Q: Which surface of the target does the binder cover?

A: A mostly helical patch on a flowering-plant protein containing a coatomer alpha subunit C-terminal domain, with hydrophobic side chains bordered by polar ones. Every structure and outcome here is computed, with nothing measured in the lab.

Q: The target is: MELKRKETRDDVTRQQELAAYFTNCKLQRVHMRLVLLSAMTLCFKHKNHATAAHFARMLLENSPNDGQALKAQQVLKVCKDNKDTHQLNYDFRNPFVVCGATYVPIYRGQKDISCPYCGSRFVPSIEGQLCTICEIATVGADASGLLCSPTQLR

The starting binder is: MSFMQILRMFTEILGLLPDSDEEQKKAKAFKAKAVKYFAENPGKSEEELNEDFAEMFEEFYNSIN

Predicted starting complex, target first:
Amino acid sequence: MELKRKETRDDVTRQQELAAYFTNCKLQRVHMRLVLLSAMTLCFKHKNHATAAHFARMLLENSPNDGQALKAQQVLKVCKDNKDTHQLNYDFRNPFVVCGATYVPIYRGQKDISCPYCGSRFVPSIEGQLCTICEIATVGADASGLLCSPTQLR
Amino acid sequence: MSFMQILRMFTEILGLLPDSDEEQKKAKAFKAKAVKYFAENPGKSEEELNEDFAEMFEEFYNSIN
Repeated sequence: MELKRKETRDDVTRQQELAAYFTNCKLQRVHMRLVLLSAMTLCFKHKNHATAAHFARMLLENSPNDGQALKAQQVLKVCKDNKDTHQLNYDFRNPFVVCGATYVPIYRGQKDISCPYCGSRFVPSIEGQLCTICEIATVGADASGLLCSPTQLR
Repeated sequence: MSFMQILRMFTEILGLLPDSDEEQKKAKAFKAKAVKYFAENPGKSEEELNEDFAEMFEEFYNSIN
């Protein structure tokens, strides 16, 4: 797969945000540790040291194995400056969901719309488009049309 | 999350971590190994699949970090 072209700042920022979103999922602890490890490593690679350190601390709080703990401690040591090089739409104090079409975060208080069939969340600009997740319903539509029978359409 | 949702999530992460052609080869090898493992073990519980997948992913992670 040719995904190497994710080298732009927007791609790098979105990639880190996606990894951060996964840390908000309800995962088994073994998978949560791997998501934290990956998110920490990705943010560290891109010089977002405050964010990488945050994930390192979370990993250490999740019963890591010796290798995972060593990596987290190394990140904390290097990331003492506690500085990020670019902003992420990730705020561990403010819950968010990821838009199903654009993958931008939608924080609490921001307007979003939903697919009436699968419940996926989207930024408002997606309203009226076919849901990219289920491909069944129009984002923002009334769910009544999904239950129509041919006799109801008469 | 179901095992398929876990696979999808880690497939996205798998596209992000490699930095070199060699690391990309390792990621493709891991993906092929995981797909084969899933196909060959349809009778295993989701818990077993999740644990085995996590072990395979960590081996890959350690091979590039």

The first step makes P18->I and A54->R in the binder. What happens?

A: P18 has no stable contact, while A54 rests against target V30. The result is a large predicted loss, and the model cannot place the binder reliably. Arginine may be too bulky beside V30, though removing the loop proline could also matter.

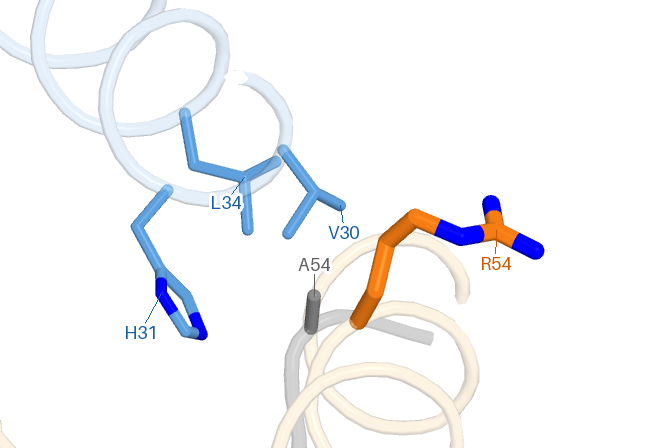
A54->R overlaid on the earlier pose near target V30, H31 and L34, with the old side chain gray, the new orange and the target's residues blue. Dashes in these pictures mark polar contacts in a single prediction; a bond that most other predictions lack is treated as absent in the text.

Q: What about G15->L with Y61->T?

A: G15 makes no lasting contact. Y61 lies against target L37, T41 and K71 and hydrogen-bonds to T41. This variant scores far below the start, with no dependable binding geometry. Threonine probably cannot cover the surface the ring spans.

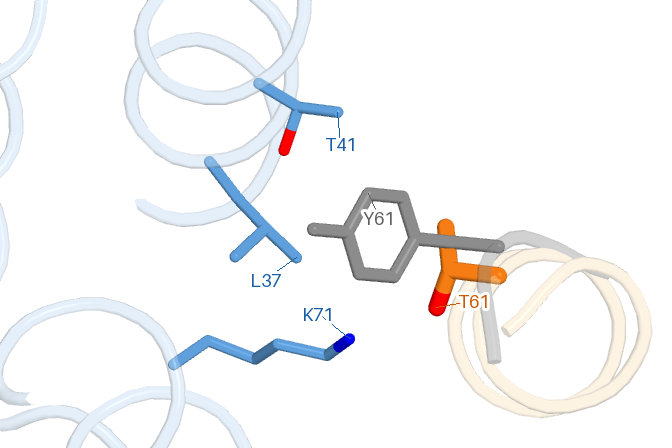
Y61->T overlaid on the earlier pose near target L37, T41 and K71.

Q: And E58->H with Y61->N?

A: Besides the Y61 ring, this replaces a glutamate that touches target L34 and hydrogen-bonds to target N65 and Q68. Predicted affinity decreases sharply, and the placement is uncertain. Losing either set of contacts could be responsible.

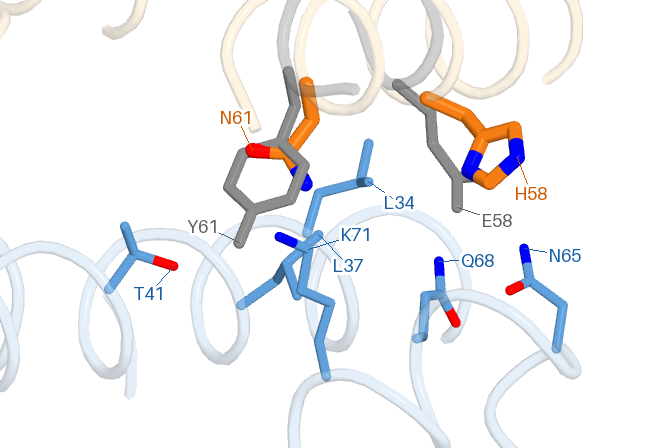
E58->H and Y61->N overlaid on the earlier pose near target L34, T41, N65 and Q68.

Q: How do M9->L and Y61->F fare?

A: M9 touches target F22, L27 and V35, and Y61 supplies its ring and hydroxyl. The variant scores about level with the start, which remains the current lead. L9 misses V35, while F61 keeps all three packing partners without the hydrogen bond. That suggests the ring matters more than the hydroxyl.

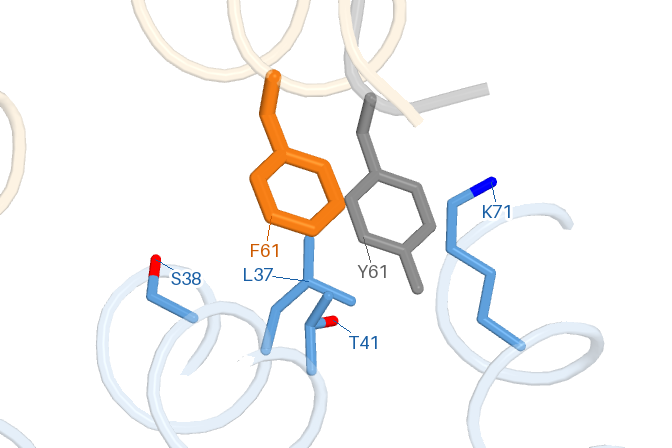
Y61->F beside target L37, S38, T41 and K71.

Q: What do A54->G and F57->E do?

A: The original residues cover target V30 and L34, respectively. By the model, this variant is far less likely to bind. G54 hardly reaches V30, E57 hydrogen-bonds to target H31 while still touching L34, and the binder shifts. The new bond probably cannot make up for reduced hydrophobic cover.

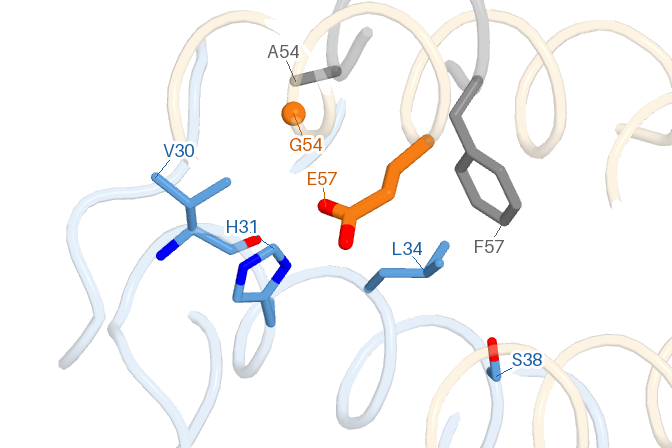
F57->E and A54->G beside target V30, H31 and L34.

Q: And S2->N with N50->H?

A: S2 has no consistent partner. N50 touches target H31, with a backbone hydrogen bond. Predicted affinity increases, and this becomes the current lead. N2 stays free, whereas H50 contacts and hydrogen-bonds to both target Q28 and H31. That wider reach may help, though neither mutation is tried alone.

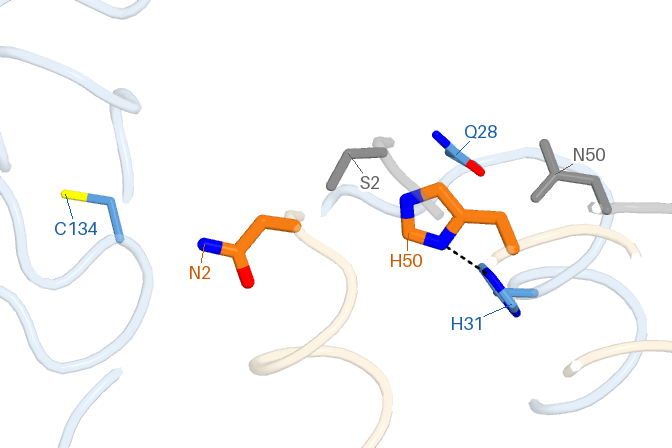
N50->H and S2->N with target Q28, H31 and C134.

Q: What comes of N2->S with Y61->H?

A: N2 has no regular contact, and Y61 still spans target L37, T41 and K71. The pair scores far below the current lead. H61 keeps a hydrogen bond to T41 and touches target S38, but loses K71. A smaller, more polar ring seems a poor fit here.

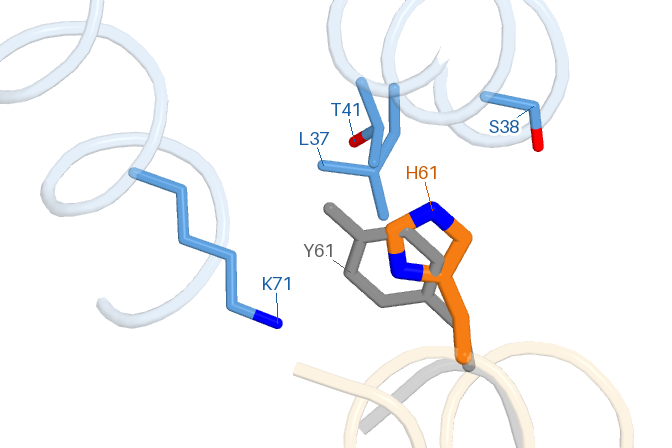
Y61->H beside target L37, S38, T41 and K71.

Q: What about Q5->I with H50->S?

A: Q5 touches target I133, and H50 engages target Q28 and H31. This step brings a predicted loss. I5 still meets I133, and S50 hydrogen-bonds to both partners but no longer packs against them. Binder M9 also loses target V35, and binder F10 loses H31, so the cost may be spread around.

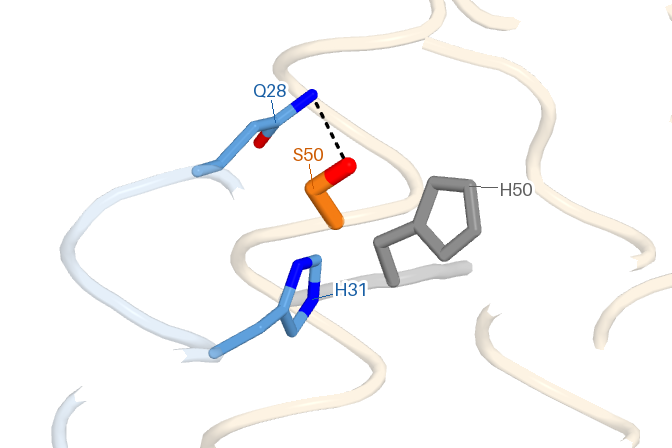
H50->S beside target Q28 and H31.

Q: And A54->M with Y61->S?

A: A54 sits on target V30, and Y61 on target L37, T41 and K71. Predicted affinity decreases steeply, leaving no trustworthy arrangement. Methionine may crowd its site, and serine offers little to replace the ring.

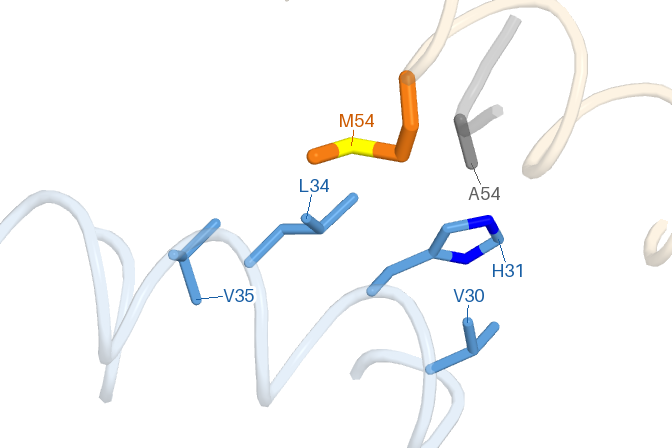
A54->M beside target V30, H31, L34 and V35.

Q: How about F53->Y with A54->E?

A: F53 only grazes target H31, next to the contact between A54 and target V30. A large predicted loss follows, and the model settles on no clear position. A charge against valine is a plausible cause, but every change tried at 54 comes with a second mutation.

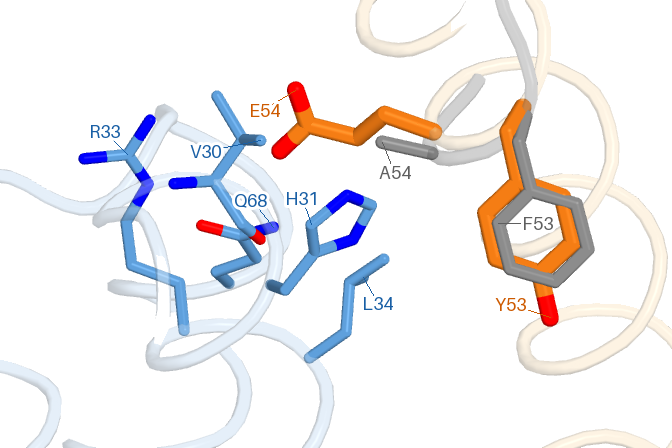
A54->E and F53->Y overlaid on the earlier pose near target V30, H31 and L34.

Q: What happens with I6->S and F10->Y?

A: Both original residues touch target H31, and F10 also reaches target L34 and V35. The variant is less likely to bind, by the model. S6 nearly loses H31, and Y10 hydrogen-bonds to it but gives up V35. The salt bridge from binder D19 to target K45 also goes. Hydrophobic contact appears preferable around H31.

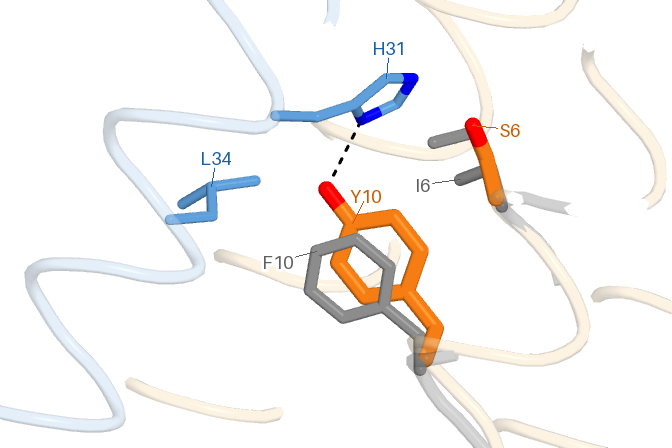
F10->Y and I6->S beside target H31 and L34, with the old binder overlaid on the new pose.

Q: And F10->L with Q24->E?

A: F10 bridges target H31, L34 and V35, while Q24 has no stable partner. This scores below the current lead. E24 gains no contact, and L10 retains only H31. Leucine is hydrophobic but probably too small to span all three.

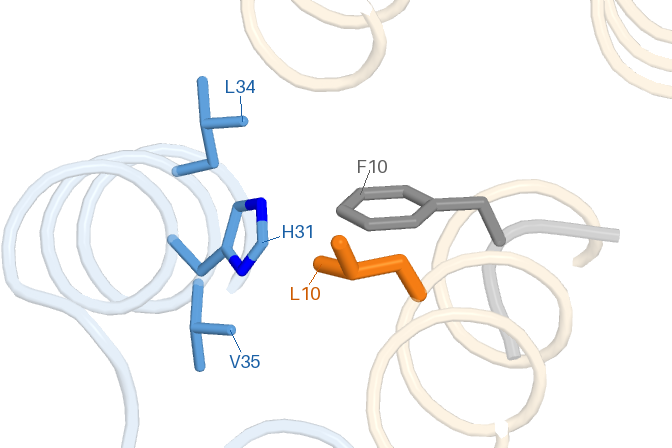
F10->L beside target H31, L34 and V35.

Q: What do R8->Q and F57->E give?

A: In the current lead, R8 hydrogen-bonds to the backbone of target T132 and forms a salt bridge with target E135. F57 covers target L34. The predicted loss is large. Q8 loses both links, and E57 trades L34 for a hydrogen bond to target H31. Both variants carrying E57 fare badly, suggesting that L34 needs a nonpolar neighbor.

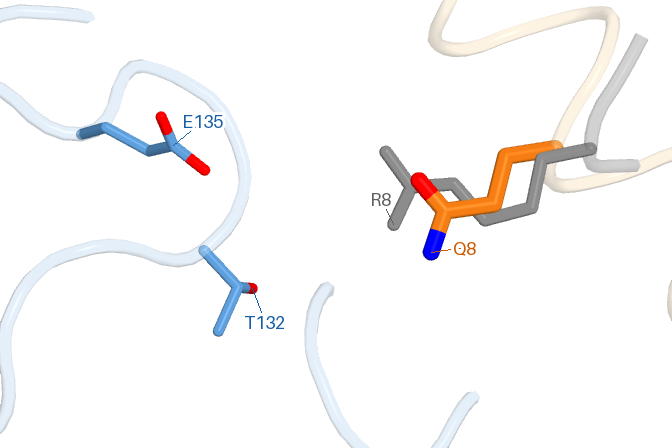
R8->Q beside target T132 and E135.

Q: What about Y61->W with N65->E?

A: Y61 holds its usual site, and binder N65 lightly brushes target T41 and K71. The model makes this variant much less likely to bind. W61 keeps the T41 hydrogen bond but leaves K71, which forms a salt bridge with E65. The binder shifts, and its F10 and E12 lose target H31 and F22, respectively. The larger ring may force that movement.

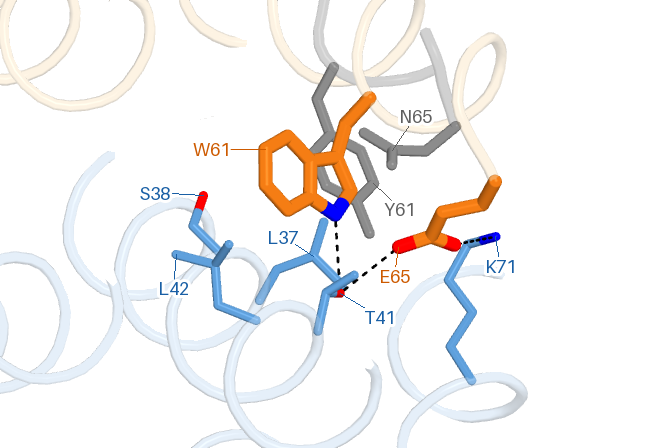
Y61->W and N65->E beside target L37, T41 and K71.

Q: And I13->L with H50->S?

A: I13 touches only target F22, while H50 contacts target Q28 and H31. The variant scores above the current lead and replaces it. L13 reaches target A19, F22, V35 and S38. S50 keeps just a backbone hydrogen bond to H31, and binder R8 loses its salt bridge. Since H50->S also appears in a predicted loss, the likelier source of the gain is leucine, whose branching farther from the backbone may fill this pocket better.

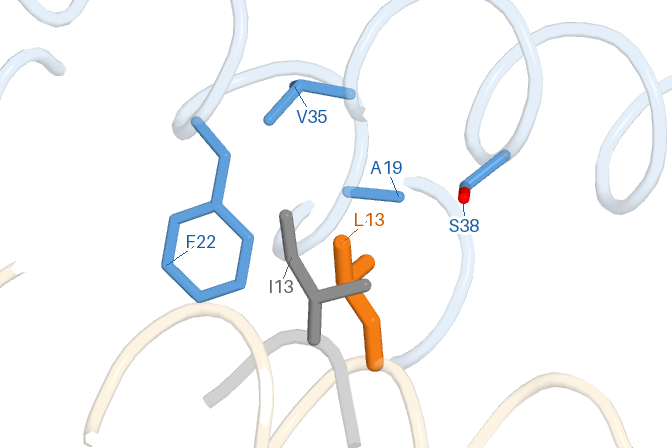
I13->L beside target A19, F22, V35 and S38.

Q: How do F10->H and S50->H fare?

A: F10 lies on target H31, L34 and V35, and S50 has its backbone bond to H31. Predicted affinity decreases. H50 regains target Q28, while H10 hydrogen-bonds to H31 but packs only against L34. Each replacement tried for F10 loses V35, which may explain their shared direction.

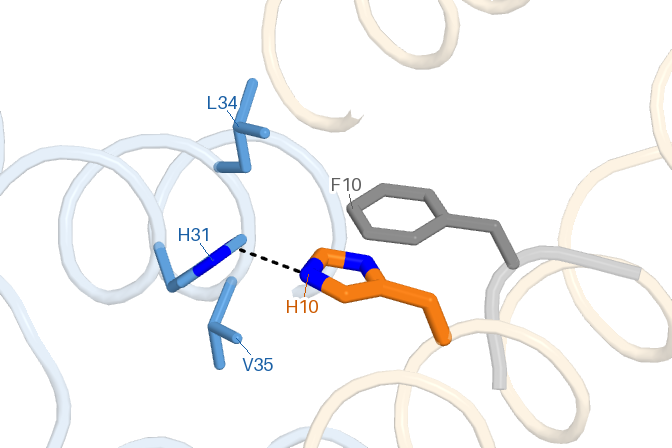
F10->H beside target H31, L34 and V35.

Q: Which design comes out best overall?

A: The one carrying S2->N, I13->L and N50->S relative to the start. It scores far above the starting binder, with a confidently predicted interface.

Its sequence is: MNFMQILRMFTELLGLLPDSDEEQKKAKAFKAKAVKYFAENPGKSEEELSEDFAEMFEEFYNSIN

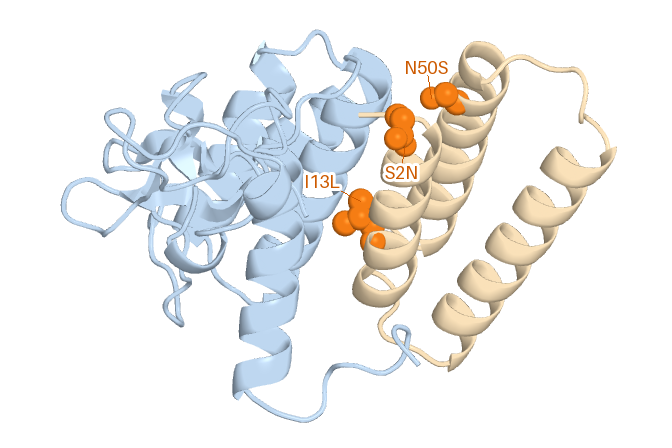
The final complex, with the target pale blue, the binder pale orange and side chains that differ from the start as orange spheres.

Q: What does this target want from a binder?

A: The predictions favor hydrophobic side chains of well-matched size. On the binder's first helix, leucine at 13 fills the pocket by target A19, F22, V35 and S38, and phenylalanine at 10 spans target H31, L34 and V35, supported by binder I6, M9 and L16. On the third helix, they favor alanine at 54 against target V30, phenylalanine at 57 against L34, and tyrosine or phenylalanine at 61 across target L37, T41 and K71.

Polar contacts line the edges: binder D19 pairs with target K45, and binder E58 with target N65 and Q68. Position 50 can take serine or histidine.

Because mutations come in pairs, individual effects remain inferences. Still, the predictions argue against bulk or charge at 54, small residues, histidine or tryptophan at 61, and trading hydrophobic packing at 10 or 57 for a hydrogen bond.